Designing a minibinder for a cold shock domain-containing protein

The target is a cold shock domain-containing protein from Pedobacter endophyticus.

Target sequence: MIRKQHYENYLEPGAFMAFYAKQMRLGKIKMVDTSKGIGFIEDENEQDIAFCLENTNDSLYAGDKVAFEIVLGEHGLMATNIKQI

Starting binder sequence: NKKEELIRELIKKITDQLFYLAEQIKNIIKKIIKYYKKKKSGKASEEELEALKAKIINLINNLLPDIFIVYEAIIFLIKVIKSN

In silico complex, binder last:
Amino acid sequence: MIRKQHYENYLEPGAFMAFYAKQMRLGKIKMVDTSKGIGFIEDENEQDIAFCLENTNDSLYAGDKVAFEIVLGEHGLMATNIKQI
Amino acid sequence: NKKEELIRELIKKITDQLFYLAEQIKNIIKKIIKYYKKKKSGKASEEELEALKAKIINLINNLLPDIFIVYEAIIFLIKVIKSN
């Protein structure tokens, strides 16, 4: 409650909520390489997005449907906050 | 300090989305080039060409709302910077 009202004082809720919601993307786990600690998600636009296994809380397998966020990391675009759906 | 943290967060999120959009534009351009190469080769069926064209159009249509959202986020960032 307090956190939501605090945001409204600094943000136009409609524009921020649309931008925030768009950060959550959908995709499917394409592959996981446990020896290198990386994997790839194929998103809805046929883009392959890398992720680090150490940043995941669950075991992920090829074919799993996921929601995730895009960030620009040191080595390019990465998926974070990956959640099975 | 909270204002400065918000500005940094917005810049980072806008930057992340701009880089995603840049990669998507590259993918679309690659598909457009593929379409014309297949058309000039004469080896692709009309159905195959129409399917690839429809996919390209769909990807472009998905791109436009994403661009508009980033534009709105930039406008919001400017308002935050100018606020007291």

Every structure here is a computed model of target and binder, and every binding outcome is a prediction from those models, not a measurement.

The starting design is the first incumbent, the best design so far. Tyr20, in the binder's first helix, packs against the target's Arg25, Asp43, Gln47, Ile70 and Leu77 and hydrogen-bonds to Asp43 and Asn45. What does Tyr20Leu do? Computed binding goes down sharply, and the incumbent stays. The variant has no reliable placement on the target. Leucine lacks both the ring and the hydroxyl, so it probably cannot serve a site that combines nonpolar surface with polar partners.

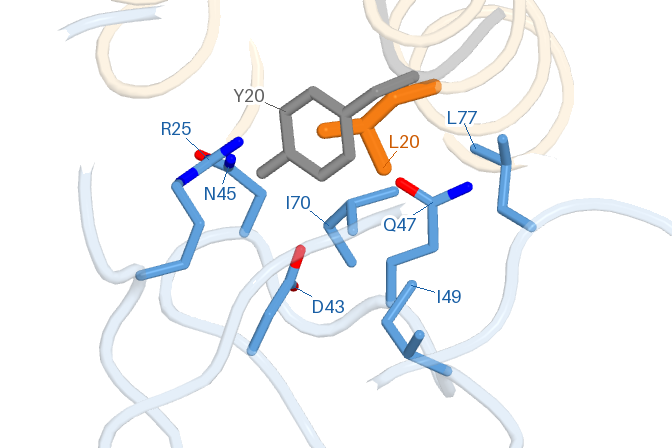
Tyr20Leu beside target Arg25, Asp43, Asn45, Gln47, Ile49, Ile70 and Leu77, with the old side chain gray, the new one orange and target residues blue. Here and below, any dashes link polar atoms that lie close in one sampled model; the discussion ignores those that don't recur across predictions.

In the same helix, binder Gln17 rests on target Phe19 and hydrogen-bonds to target Arg25. How does Gln17Asn fare? Computed binding goes down, so the edit is dropped. The binder sits differently, with Asn17 against target Gly76 and hydrogen-bonded to the backbone of Leu77. An amide one carbon shorter may be unable to reach the original partners.

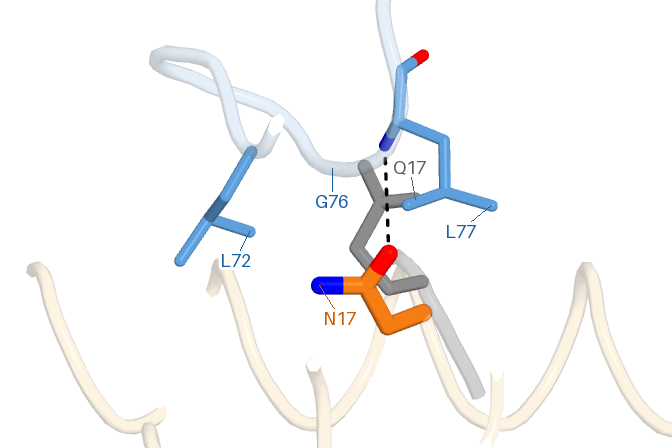
Gln17Asn, with the two binders superposed, near target Leu72, Gly76 and Leu77.

Val80, in the binder's second helix, has no lasting contact with the target. Does Val80Ala matter? Computed binding holds about level, and valine stays. Alanine finds no partner either. Elsewhere, binder Ile69 leaves target Lys22 and binder Lys13 loses its hydrogen bond to target Gln23, apparently at little cost.

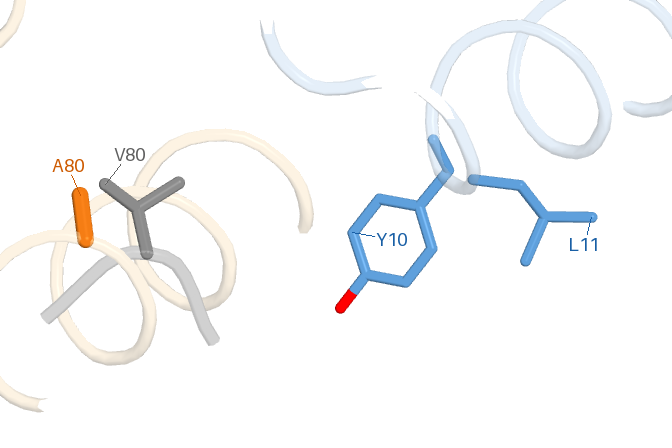
Val80Ala with target Tyr10 and Leu11.

Next door, binder Lys79 forms a salt bridge with target Glu12. What follows from Lys79His? There is no real change in computed binding, and the incumbent stands. His79 lies against target Leu11, while binder Gln17 gains contact with target Gln23 and the Lys13 hydrogen bond again disappears. The salt bridge seems replaceable.

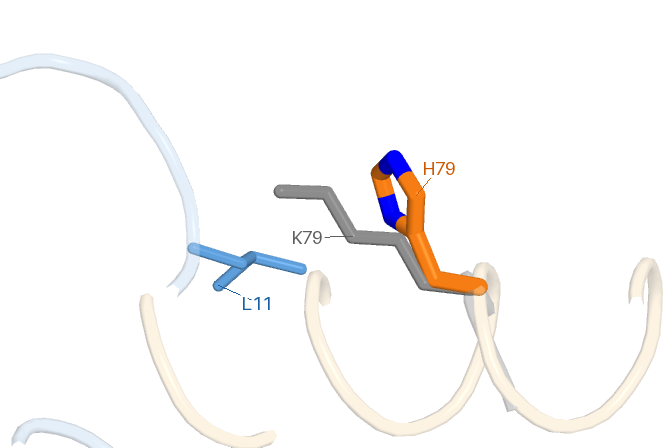
Lys79His, with the two binders superposed, beside target Leu11.

Ile69, in the binder's second helix, packs against target Phe19 and Lys22. What happens with Ile69Val? Computed binding stays much the same, and isoleucine is retained. Valine touches the same residues, so the missing methyl group probably contributes little. Binder Lys13 once more lets go of its hydrogen bond.

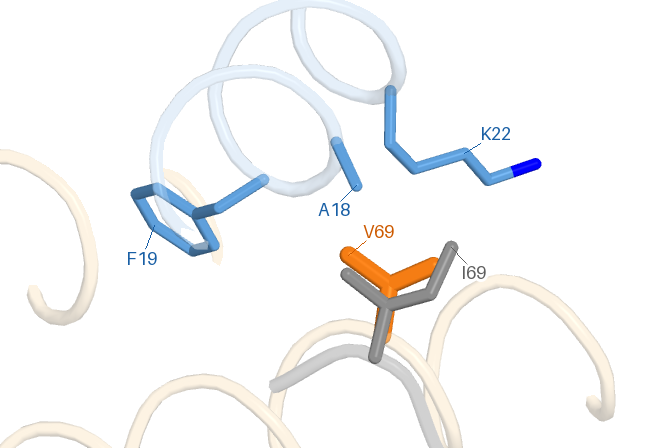
Ile69Val with target Ala18, Phe19 and Lys22.

Lys79Glu reverses the charge of the binder residue paired with target Glu12. How does the design respond? Computed binding is essentially unchanged, and the edit is not kept. Glu79 has no steady partner, and the Lys13 hydrogen bond is absent too. Near the end of the helix, the side chain can probably turn toward water and avoid the like charge.

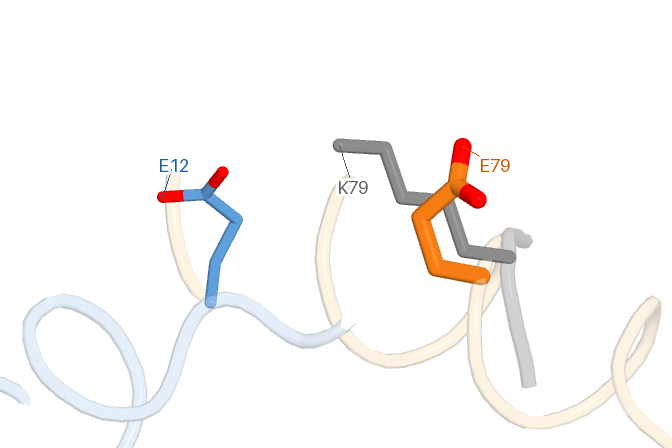
Lys79Glu with target Glu12.

Asn62, in the binder's second helix, hydrogen-bonds to Asn45 in a target loop. What is the effect of Asn62Gly? Computed binding hardly moves, leaving the incumbent in place. Glycine only grazes Asn45. Binder Gln24 trades its packing on Asn45 for a backbone hydrogen bond with target Gln47, and the Lys13 bond is lost. Either Asn62 adds little or the rearrangement makes up for it.

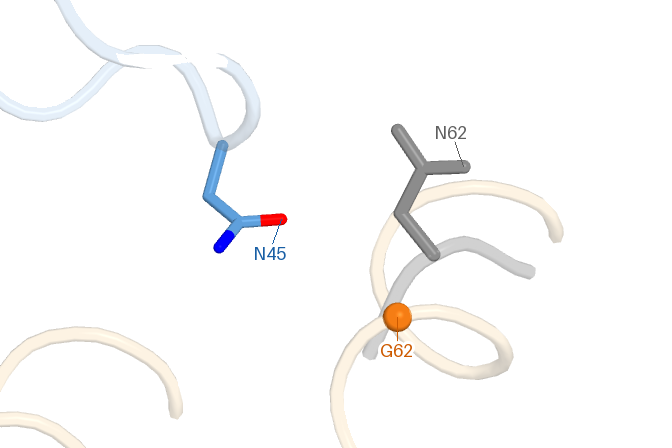
Asn62Gly with target Asn45.

Phe19, in the binder's first helix, lies against target Leu72. What does Phe19Lys bring? Computed binding goes down a long way, and the edit is discarded. The model finds no dependable binding arrangement. A flexible, charged side chain is probably a poor substitute for a broad nonpolar ring against leucine.

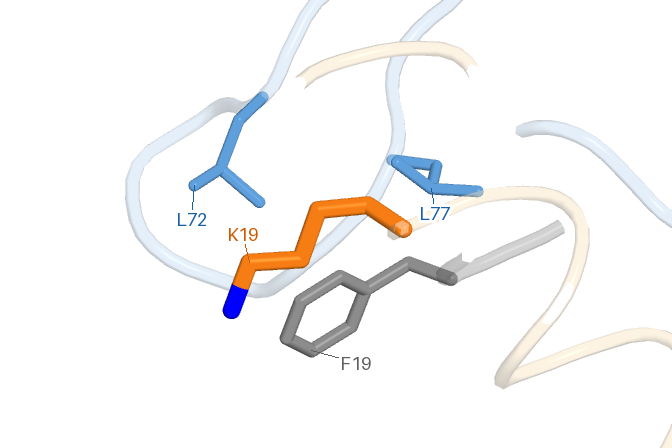
Phe19Lys with target Leu72 and Leu77.

Val80Tyr puts a large ring where the binder's valine has no steady partner. What comes of it? Computed binding remains about where it was, so valine stays. Tyr80 reaches target Leu11 and Phe16, and binder Glu9 meets target Tyr20. However, binder Lys13 leaves target Gln23 and binder Gln24 stops packing on target Asn45, so gains and losses may cancel.

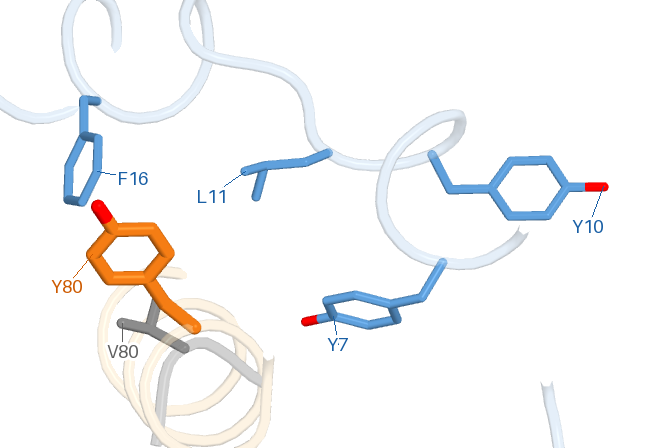
Val80Tyr with target Tyr7, Tyr10, Leu11 and Phe16.

Lys55, in the binder's second helix, packs against target Glu46 and forms a salt bridge with it. How does Lys55Arg compare? Computed binding goes up, and this variant becomes the incumbent. Arginine keeps the salt bridge, binder Leu59 now packs on Glu46, and binder Gln24 gains a backbone hydrogen bond with target Gln47. The broad guanidinium group may hold the carboxylate in a way that helps these neighbors settle.

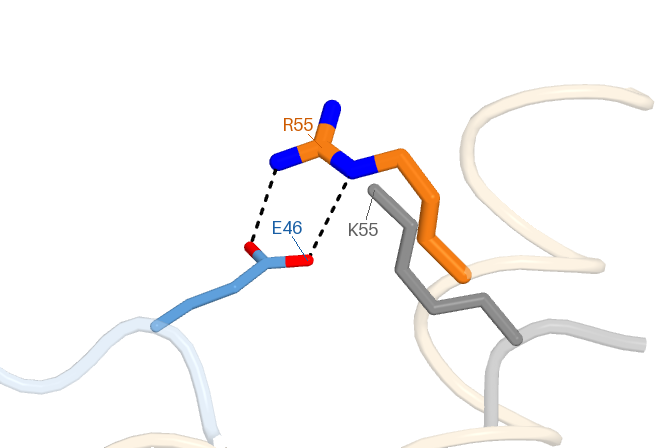
Lys55Arg with target Glu46.

With Arg55 carried forward, Phe19Ile changes the binder ring that rests on target Leu72. What is the result? Computed binding goes down, and phenylalanine stays. Isoleucine touches both Leu72 and Leu77 of the target, so lost partners do not explain the decline. The flat ring may simply fit this surface better than a smaller, branched side chain.

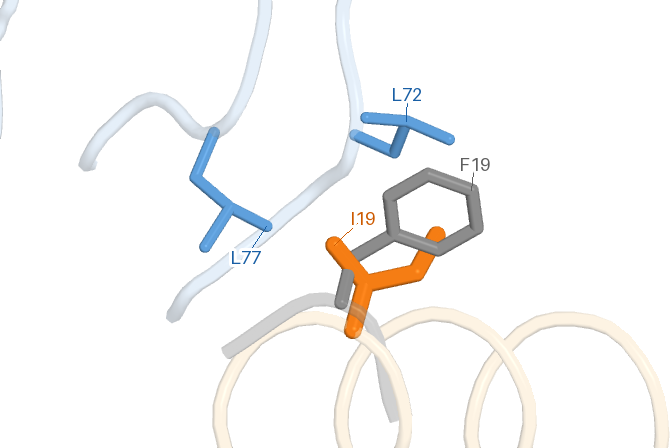
Phe19Ile with target Leu72 and Leu77.

Ile69Leu moves the branch point of the binder side chain lying on target Phe19 and Lys22. Does it make a difference? Computed binding is about equal to the incumbent's, and the edit is set aside. Leucine keeps the same partners. Like valine, it suggests that this spot accepts several aliphatic shapes.

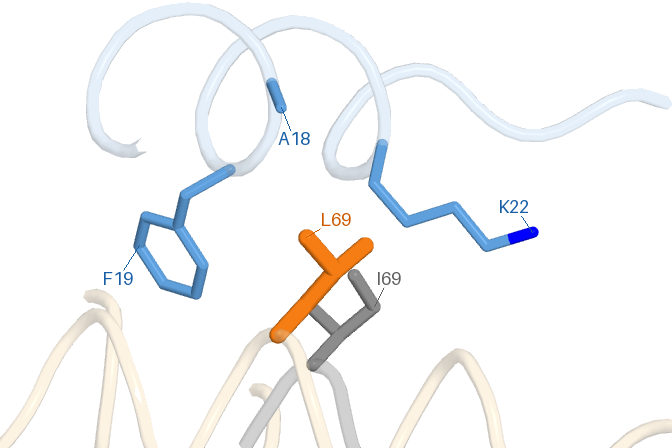
Ile69Leu with target Ala18, Phe19 and Lys22.

In the incumbent, Phe76 of the binder's second helix packs against target Leu11 and Phe16. Where does Phe76Pro lead? Down goes computed binding, and the incumbent remains. The binder takes up a different position, with no lasting target contact from Pro76. Proline removes the aromatic surface and tends to disrupt helices, and this trial cannot separate the two effects.

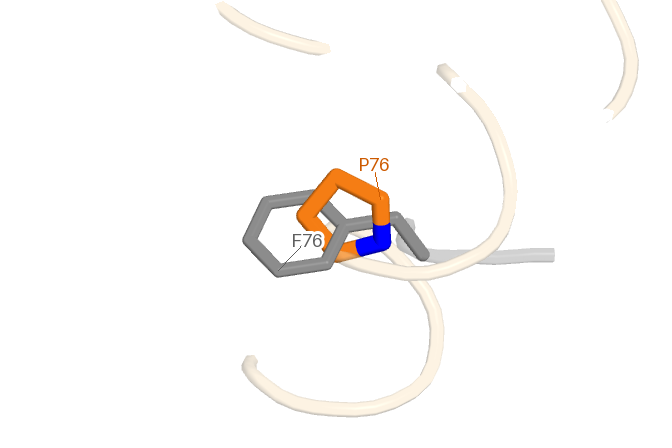
Phe76Pro, with the two binders superposed and no target residue near enough to draw.

Asp66, in the binder's second helix, forms salt bridges with target Lys22 and Arg25 in the incumbent. What does Asp66Gln do? Computed binding is little altered, so aspartate stays. Gln66 loses the bridges and merely brushes target Asn45. Other contacts shift both ways: binder Phe19 gains target Leu77 and binder Asn27 bonds to target Gln47, while binder Lys12, Tyr20 and Glu23 each give up an interaction. The gains may offset the missing charge.

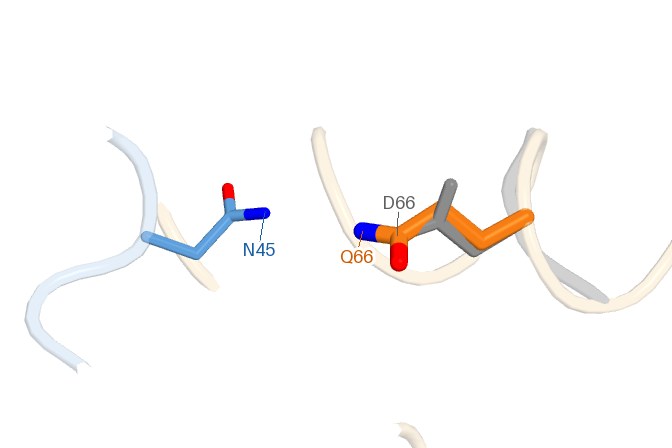
Asp66Gln with target Asn45.

Binder Arg55 is salt-bridged to target Glu46. How does Arg55Glu turn out? Computed binding goes down steeply, and arginine is kept. No trustworthy complex emerges. The likely cause is that an attraction has become a repulsion between carboxylates, which fits both lysine and arginine pairing with Glu46.

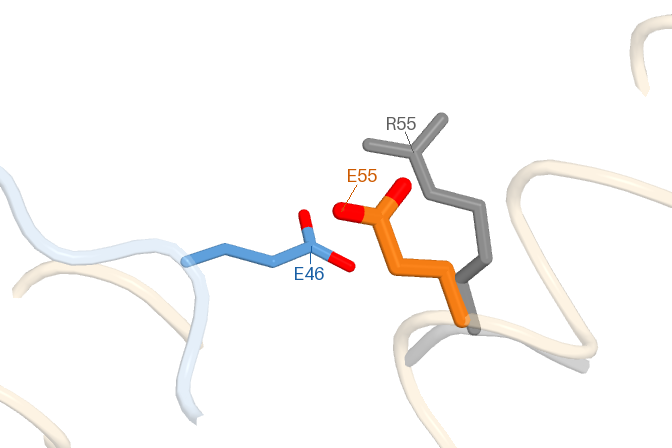
Arg55Glu, superposed on the incumbent, with target Glu46.

Asp66Glu lengthens the binder's acid facing target Lys22 and Arg25. What does the extra carbon do? Computed binding goes up, making this the new incumbent. Glu66 keeps both salt bridges, packs against Lys22 and hydrogen-bonds to target Asn45. Binder Ile14 gains target Phe19, binder Phe19 gains target Leu77, and binder Tyr20 exchanges a hydrogen bond to target Gln47 for one to Arg25, though binder Glu23 and Gln24 each lose an interaction. Since the similarly long glutamine brought no gain, reach and charge probably work together.

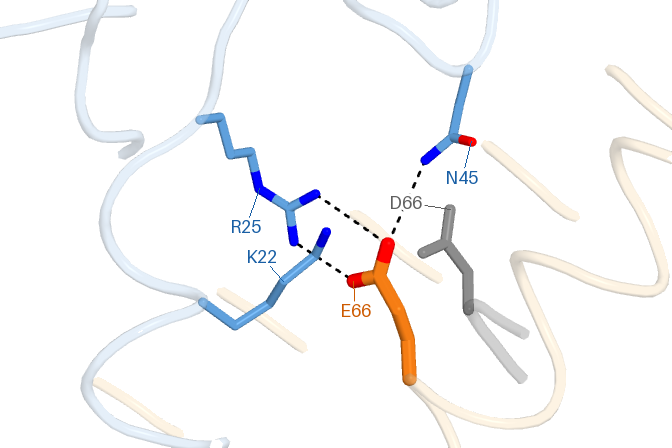
Asp66Glu with target Lys22, Arg25 and Asn45.

Binder Glu66 now engages target Lys22, Arg25 and Asn45. What about Glu66Ala? The trial sends computed binding far down, and glutamate stays. The binder can no longer be placed with confidence. A methyl group offers neither charge nor hydrogen bonding to this polar patch, whereas glutamine at least retained a polar end.

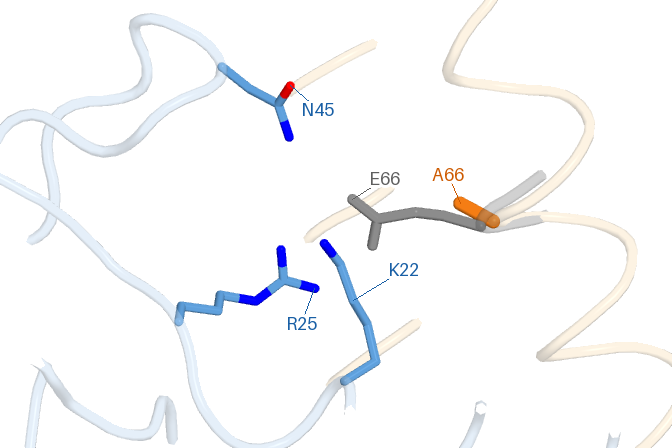
Glu66Ala, superposed on the incumbent, with target Lys22, Arg25 and Asn45.

With Arg55 and Glu66 in place, binder Phe19 packs against target Leu72 and Leu77. How does Phe19Lys fare in this setting? Computed binding goes down, though less severely than before, and the incumbent stands. Lysine still touches both leucines, presumably through its carbon chain. Binder Tyr20 gains target Leu77, but binder Glu23, Glu66 and Ile69 lose interactions with target Gln47, Asn45 and Ala18, respectively. The retained edits may steady the complex, yet the ring still seems the better fit.

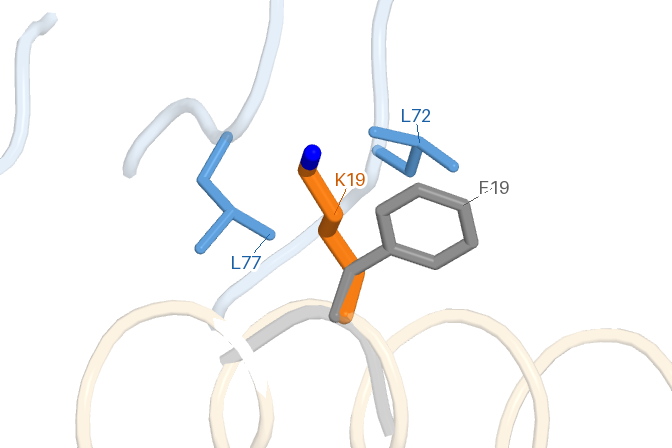
Phe19Lys with target Leu72 and Leu77.

The best design overall is Lys55Arg+Asp66Glu. Its computed binding is far above that of the start, and its interface is modeled with confidence.

Final binder sequence: NKKEELIRELIKKITDQLFYLAEQIKNIIKKIIKYYKKKKSGKASEEELEALKARIINLINNLLPEIFIVYEAIIFLIKVIKSN

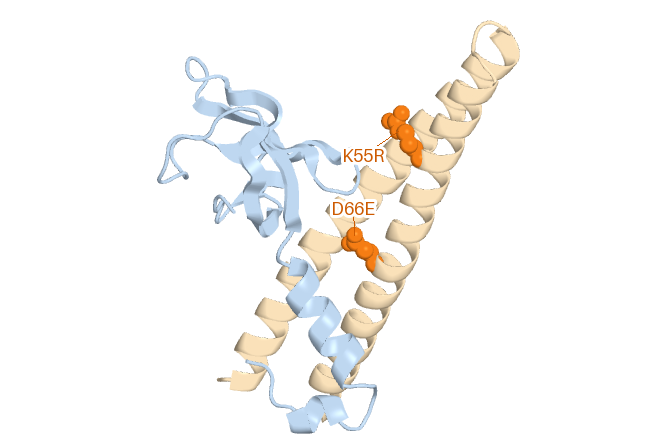
The whole final complex, with the target pale blue, the binder pale orange and the side chains that differ from the start as orange spheres.

On the binder's first helix, the predictions favor tyrosine at 20, packing and hydrogen-bonding around target Arg25, Asp43, Asn45 and Gln47. They also favor phenylalanine at 19 against target Leu72 and Leu77, and glutamine at 17 reaching target Arg25. On the second helix, they favor a positive side chain at 55 for target Glu46, preferably arginine, and glutamate at 66 for target Lys22 and Arg25. Phenylalanine at 76 supplies a nonpolar contact with target Phe16.

Binder positions 62, 79 and 80 tolerate the edits tried, and 69 accepts isoleucine, valine or leucine. The predictions argue against replacing the rings at 19 and 20 with aliphatic side chains, putting lysine at 19, shortening 17, placing an acid at 55, trimming 66 to alanine or introducing proline at 76.